# Editing a minibinder against PknH

Our target is the serine/threonine-protein kinase PknH, from Mycobacteriaceae.

Target sequence: MTRARRLRVAALCAGSVSLTLVAAGCSQPPAPQPAASHLVPDSALNGLLLDPRDIQSVMNGAPLIADPVNSAMDDNRNLLPNLNCLGVWHPGETAIYGAPDTPGAWSSVRRQLLRAPGNDQWRSSVVQSVTSYPTQDAARDFLAQSADRWARCTNHTVNITLNDQRLPRWRSGELDAAPDRLRMPISRTAGTASSSCEHVISLRTNVVIDVLACAPRTTDVSQASEIADRIASHVPTAE

Starting binder: MVDYDDPDEVREYLSKMGRSFEQFGVPESIIDDILEKDSDEDIVEFVKLVKTSDPSSFLSVINDMLEANLSLDIKISID

Computed backbone of the complex, before any changes:
Amino acid sequence: MTRARRLRVAALCAGSVSLTLVAAGCSQPPAPQPAASHLVPDSALNGLLLDPRDIQSVMNGAPLIADPVNSAMDDNRNLLPNLNCLGVWHPGETAIYGAPDTPGAWSSVRRQLLRAPGNDQWRSSVVQSVTSYPTQDAARDFLAQSADRWARCTNHTVNITLNDQRLPRWRSGELDAAPDRLRMPISRTAGTASSSCEHVISLRTNVVIDVLACAPRTTDVSQASEIADRIASHVPTAE
Amino acid sequence: MVDYDDPDEVREYLSKMGRSFEQFGVPESIIDDILEKDSDEDIVEFVKLVKTSDPSSFLSVINDMLEANLSLDIKISID
């Protein structure tokens, strides 16, 4: 939605009267076109992701092994049809990001899972992802919708039972929302074992950065924030 | 090198993969149940799905189990 300004008629001339004298002989200069370099092309997405060594450094040296970068999203709406919570628990769901063939839909995604195959006492994981939209406004709309959804999924627990065995409980915390960033702590509990997770979605131009980081028994859940900030620093600034 | 058409090799591979699924909340005992109860054909299909989907979450793994017709009783609720 364009903001109401005197720009539609008189934005152009200092001595302008905008409404009845459009034919006053004052030519409007062309509106500045956004530079093509402000939008991240799909071909640049893979380069935004952090190297596994940088992820390992953020994760306190956890020996994470990186899966191949994946260019597809998941679709788990049938298992977890609560759309307010699905995107809190899992990055890169088509039920949350939208179908790829609609107007204004996301264009490309690059997602990567990294997992520590350590002993039973230490389990660390990272999902890093970047998703491009055709415009910055489309990416902003996604973040706004996600903020509304995440606000309805604070302090919720997902309970899953498979074959009468209870899976680890996942509990969302409080939402920390800003104009270009969402952050939510998430805890995972399996018997006496626990992990602290952080889920961050942030925005840079037309790119949505979506990071989930989990580590065992930590008191400071800021690792996804740090990963997201480093990914964002790879996006060229407009000049 | 795993021959993904050989059920014995696929079962051994799946047994070794259990720790990877545990990181996302699928207990290793569920993998053990699958190995004990499900047919060679279904297990081979499951492992092929996992290898081609590259799952990033336990929900994606559970979806692959159901698509392969593994014997699962699943209940989900959100408090």

Every structure and binding effect described here was predicted by a model, and none was measured in an experiment.

## The edge strand and the helices behind it

We begin with Leu59 to Gln, Ile76 to Met and Ser77 to Thr, a mutant that scored far below the starting design, our first baseline. Binder Leu59, in helix 4, had rested against target Asn76, Leu79 and Leu80. On the binder's strand, Ile76 had met target Leu79 and Ile160, while Ser77 paired its backbone with target Asn159. The mutant could not be placed reliably. A polar glutamine among leucines is a plausible cause, though the edits were not separated.

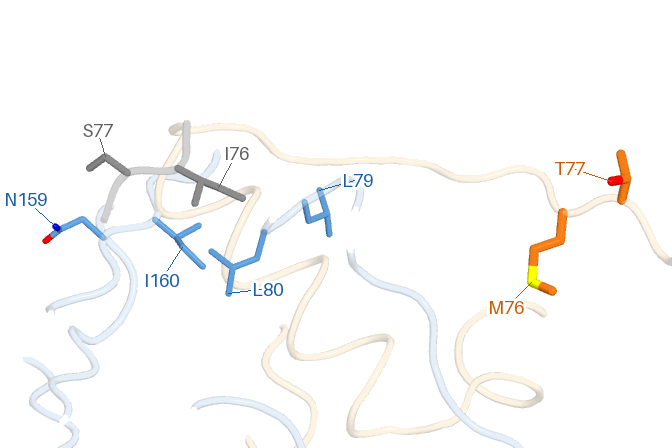
Ile76 to Met and Ser77 to Thr near target Leu79, Leu80, Asn159 and Ile160, with old side chains gray, new ones orange and target residues blue. In every panel, a dashed line is a polar contact in that particular model; the description keeps to bonds found in a majority of the models.

Val10 to Ala, in helix 1, was expected to hurt badly. Binder Val10 had no consistent contact with the target, yet the model lost confidence in the complex. The contacts don't explain this; perhaps the valine supported the binder's own fold.

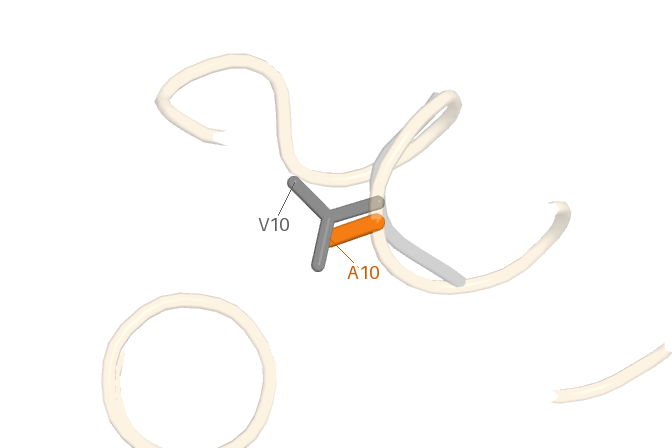
Val10 to Ala, with no target residue near enough to draw.

Next came Ile30 to Glu with Ile62 to Lys, which scored far below the baseline. Both isoleucines had leaned on target Leu162, with Ile30 also reaching target Gln165 from helix 2, and Ile62 reaching target Leu79 from helix 4. No dependable arrangement emerged. Burying a charge means stripping away its water, so charged side chains probably suited this greasy patch poorly.

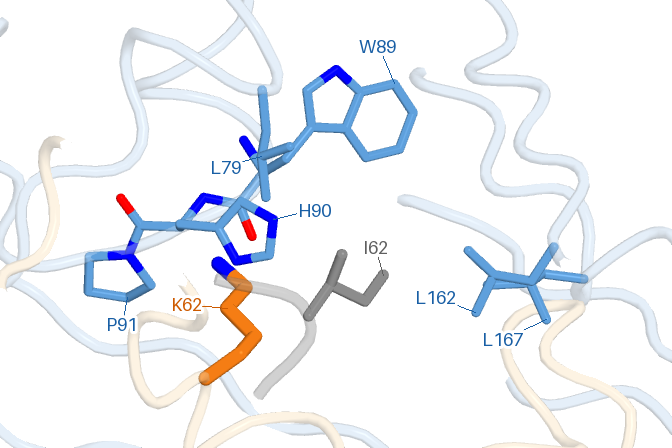
Ile62 to Lys among target Leu79, Trp89, His90, Leu162 and Leu167.

## The loops and the start of helix 4

Pro27 to Ile and Asp54 to Glu, both in loops, were together expected to hurt severely. Binder Pro27 had lain against target Leu167, and binder Asp54 had sat near the similarly charged target Asp67. The mutant's placement was uncertain. It kept that negative charge while giving up a proline that may have shaped its loop.

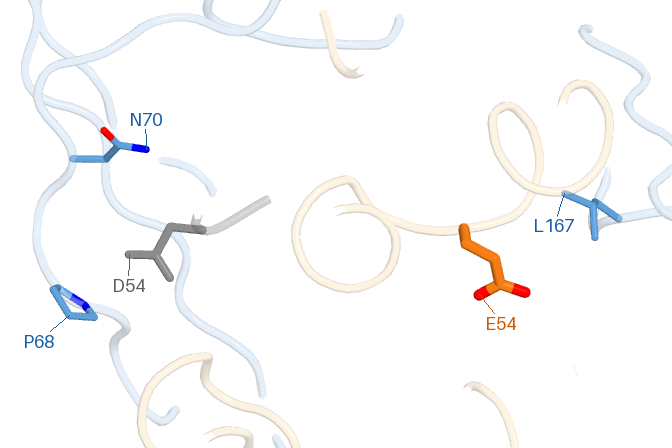
Asp54 to Glu, shown with target Pro68, Asn70 and Leu167.

The mutant combining Pro55 to Tyr, Leu72 to Glu and Ile76 to Met scored far below the baseline. In the binder's loops, Pro55 had only grazed target Leu113, and Leu72 target Asn163, whereas Ile76 had nestled against target Leu79 and Ile160. No convincing complex was predicted. Notice that both mutants containing Met76 fared badly, which casts suspicion on the flexible methionine without isolating it.

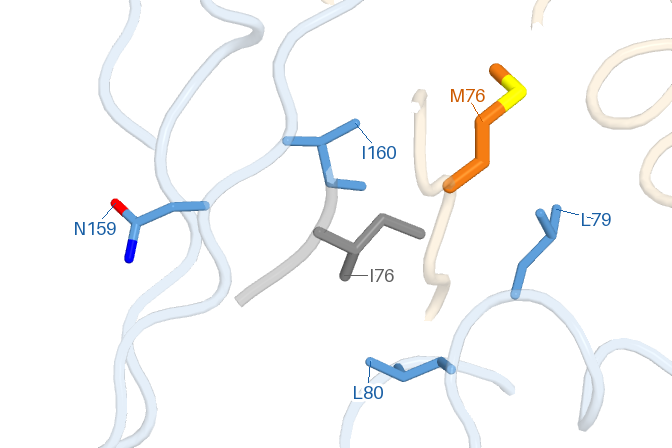
Ile76 to Met beside target Leu79, Leu80, Asn159 and Ile160.

Ser29 to Glu with Phe58 to Pro scored above the baseline, and both edits were carried forward. In helix 2, binder position 29 traded a hydrogen bond to target Gln165 for a glancing touch. In helix 4, Phe58 had contacted target Ile160, while the proline met target Trp170, and binder Ile62 moved from target Leu162 to Ile160. Proline often fits well at the start of a helix, so it may have settled this segment, but the gain belonged to the pair.

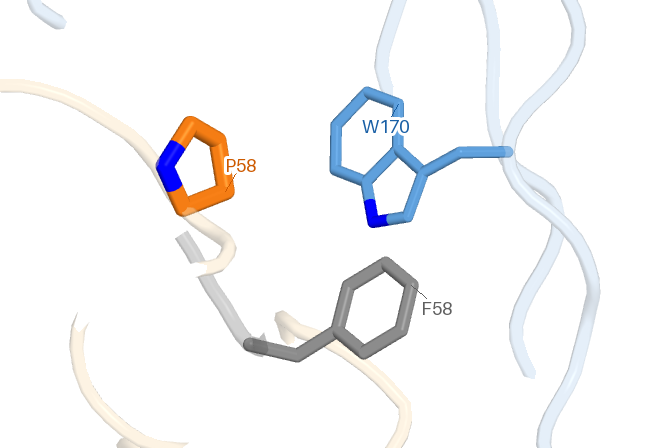
Phe58 to Pro, shown with target Trp170.

Asp54 to Asn plus Asp79 to Val scored about level with the new baseline, and neither was kept. Binder Asn54 removed the like charge near target Asp67 and brushed target Asn70. At the binder's end, Val79 preserved backbone pairing with target Thr157 but lost a hydrogen bond to target Asn159. Elsewhere, binder Phe24 gained contact with target Arg115. A gain and a loss may have cancelled, or neither edit mattered much.

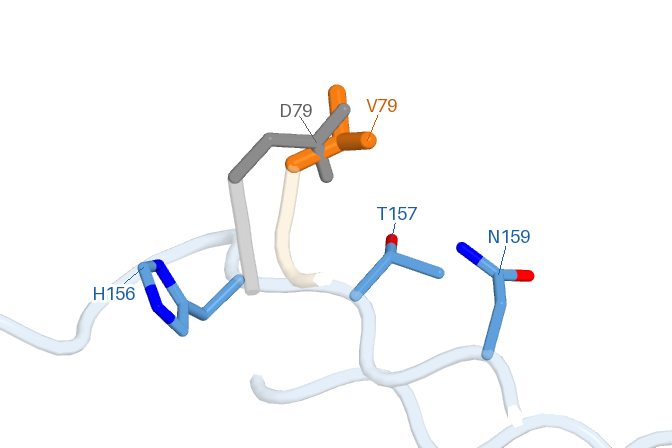
Asp79 to Val beside target His156, Thr157 and Asn159.

Now consider Asp54 to Ser alone. It was expected to help, and it joined the baseline. Serine likewise removed the charge near target Asp67 and lightly touched target Asn70, while binder Leu59 picked up target Trp89. Relief of repulsion is a reasonable inference. Since asparagine offered that too, either the smaller serine fitted better or Val79 had masked the benefit.

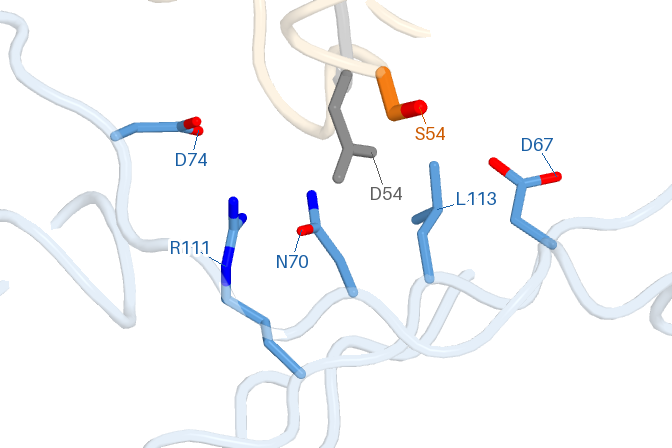
Asp54 to Ser near target Asp67, Asn70, Asp74, Arg111 and Leu113.

## The faces of the helices

Gln23 to Thr with Asn63 to Leu scored far below the baseline. Binder Gln23, in helix 1, had skimmed target Arg123 and Arg188, and binder Asn63, in helix 4, had fitted against target Asn76 and Leu79. The model found no trustworthy placement. Threonine's branching can strain a helix and leucine lacks asparagine's polar amide, so either could have contributed.

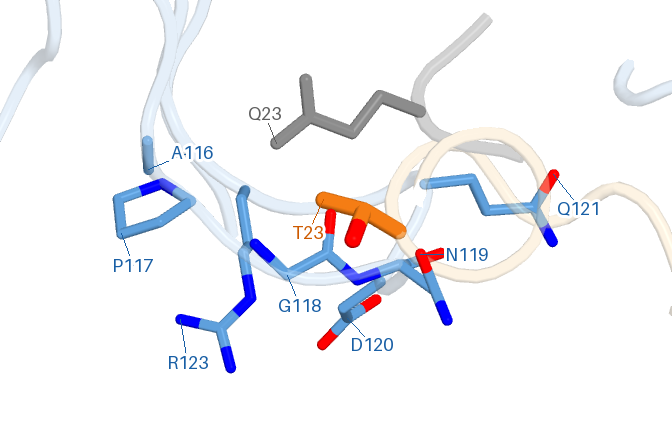
Gln23 to Thr beside the target loop containing Pro117, Asp120 and Arg123.

On its own, Asn63 to Tyr was expected to hurt. The tyrosine kept contact with target Leu79 but lost target Asn76. Binder Ile62 and Ile76 both came away from that same leucine, although binder Val26 gained target Leu162. The bulky ring seemingly disturbed its neighbours' packing where a compact polar side chain had fitted.

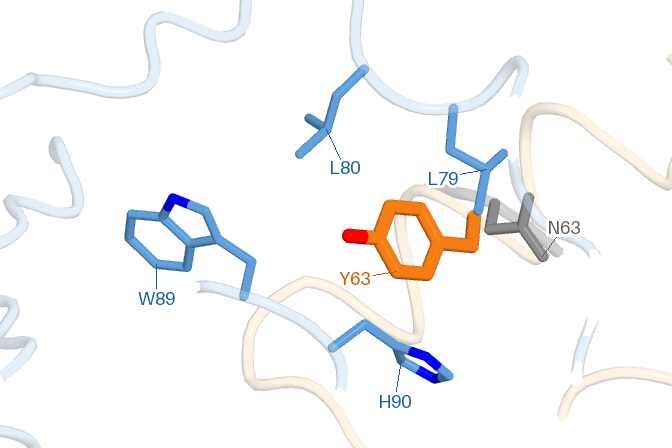
Asn63 to Tyr, shown with target Leu79, Leu80, Trp89 and His90.

With Glu22 to Arg, Ser60 to Val and Asp79 to Ser, the design scored far below the baseline. Binder Glu22, in helix 1, had lacked a steady partner, Ser60 in helix 4 had just reached target His90, and Asp79 had paired with target Thr157 through its backbone. The mutant's position on the target was unresolved, and those modest side-chain contacts leave so large a drop unexplained.

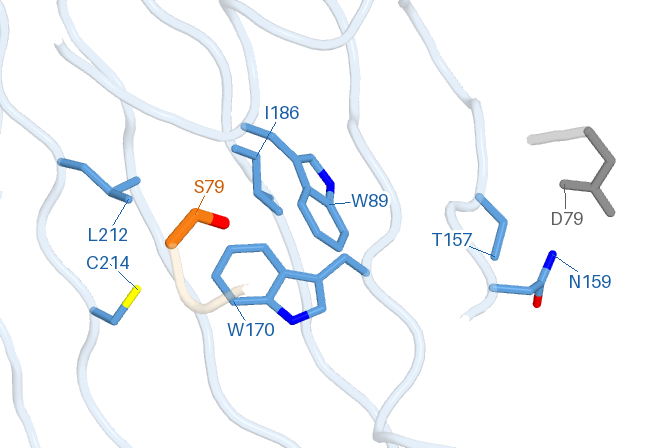
Asp79 to Ser, with target residues including Thr157, Asn159 and Trp170.

Gln23 to Ser, Asp33 to Gln and Asp42 to Asn were expected to help, and this mutant became the baseline. Binder Ser23 settled against target Arg115 and made a backbone hydrogen bond with target Ser125. In helix 2, Asp33 had scarcely reached target Asn163, whereas Gln33 hydrogen-bonded to both it and target Asp164. A longer, neutral amide plausibly suited that acidic loop. Position 42, in helix 3, had no steady contact either way.

Nearby, binder Ser20 gained a hydrogen bond to target Arg115, and binder Phe24 and Glu29 gained packing against target Leu113 and Gln165 respectively, while binder Ile62 lost target Ile160. We cannot credit any single edit.

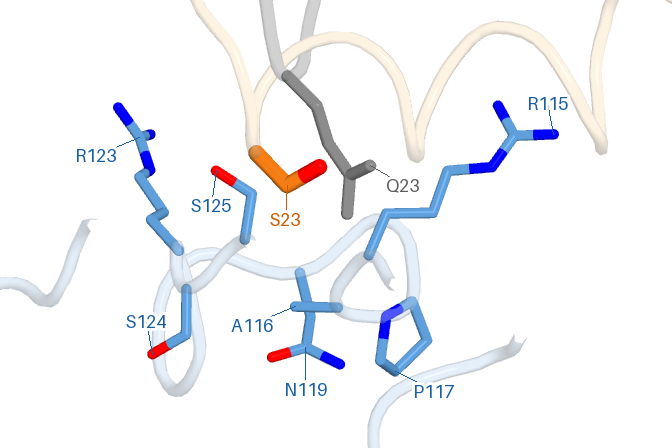
Gln23 to Ser near target Arg115, Pro117, Arg123 and Ser125.

## The loop before helix 4 and the strand's tip

Ser56 to Asn, Ile62 to Val and Asp79 to Leu together scored far below the baseline. Binder Ser56 had hydrogen-bonded to target His90 and touched target Leu113; asparagine met target Val127 instead. The shorter Val62 exchanged target Leu79 and Leu162 for Ile160, while binder position 79 kept its backbone pairing. Helix 1 slid from target Arg115 and Leu113 toward Asp120 and Gln121, suggesting that local size changes could unseat distant contacts.

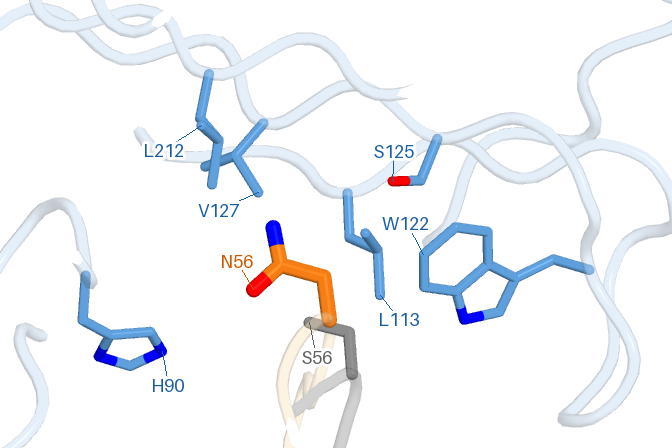
Ser56 to Asn among target His90, Leu113, Ser125 and Val127.

Pro55 to Thr with Pro58 to Asp was expected to hurt greatly. Binder position 55 swapped a faint contact with target Leu113 for one with target Pro81. Binder Pro58, by now tucked against target Trp89 and Leu167, gave way to an aspartate with no stable partner. The binder shifted, and helix 1 lost contacts with target Arg115 and Leu113. Lost rigidity and a charge facing a hydrophobic surface are both plausible causes.

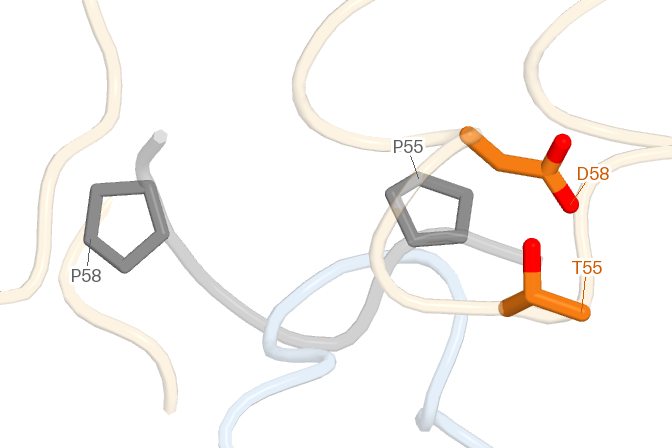
Pro58 to Asp and Pro55 to Thr, with no target residue within drawing range.

Ser57 to Ala with Ile78 to Val scored far below the baseline. Binder position 57 still touched target His90, and Val78 retained target Leu80, His156 and Val158, losing only Asn82. Binder Pro55 gained target Leu113, and binder Asp79 bonded to target Asn159, but binder Ser20 and Ser23 let go of target Arg115, as did Glu29 of target Gln165. The local changes hardly explain the size of the drop; the trimming may have altered how the whole binder sat.

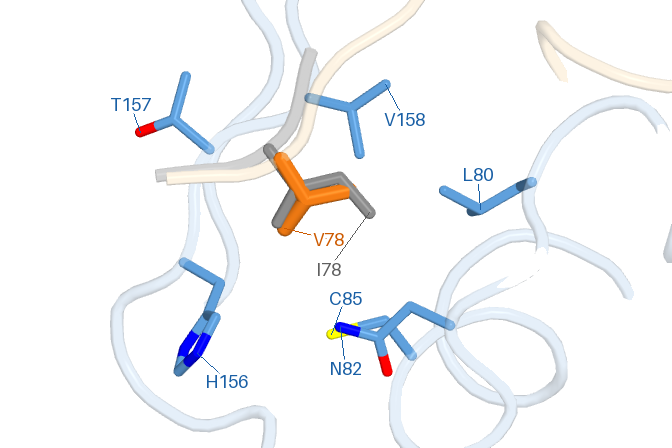
Ile78 to Val beside target Leu80, Asn82, His156 and Val158.

## The whole interface

The best design carried Gln23 to Ser, Ser29 to Glu, Asp33 to Gln, Asp42 to Asn, Asp54 to Ser and Phe58 to Pro. It scored far above the start, with a confidently predicted interface.

Final binder: MVDYDDPDEVREYLSKMGRSFESFGVPEEIIDQILEKDSDENIVEFVKLVKTSSPSSPLSVINDMLEANLSLDIKISID

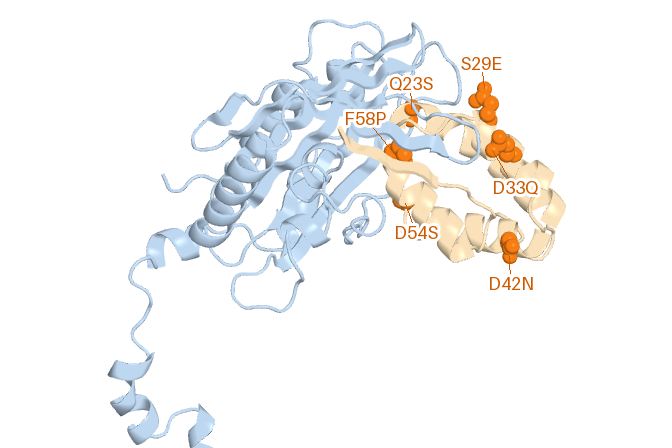
The final complex, with the target pale blue, the binder pale orange and side chains that differ from the start as orange spheres.

So what did PknH want? The predictions favored backbone pairing from binder positions 73, 75, 77 and 79 to target Asn163, Thr161, Asn159 and Thr157. Alongside it, hydrophobic binder Ile30, Leu59, Ile62, Ile74, Ile76 and Ile78 covered the surface around target Leu79, Leu80, Ile160 and Leu162, and binder Pro58 met target Trp89 and Leu167.

Around that core, they favored polar binder residues: serines at 20 and 23 by target Arg115, Ser56 by target His90, Ser60 and Asn63 by target Asn76, and uncharged Gln33 and Ser54 near the target's aspartates. They argued against a bulky ring at 63 and against trimming binder Val10. Less certainly, because those edits came in groups, they also disfavored putting polar or charged groups in the hydrophobic patch, shortening its isoleucines and replacing the binder's interface prolines.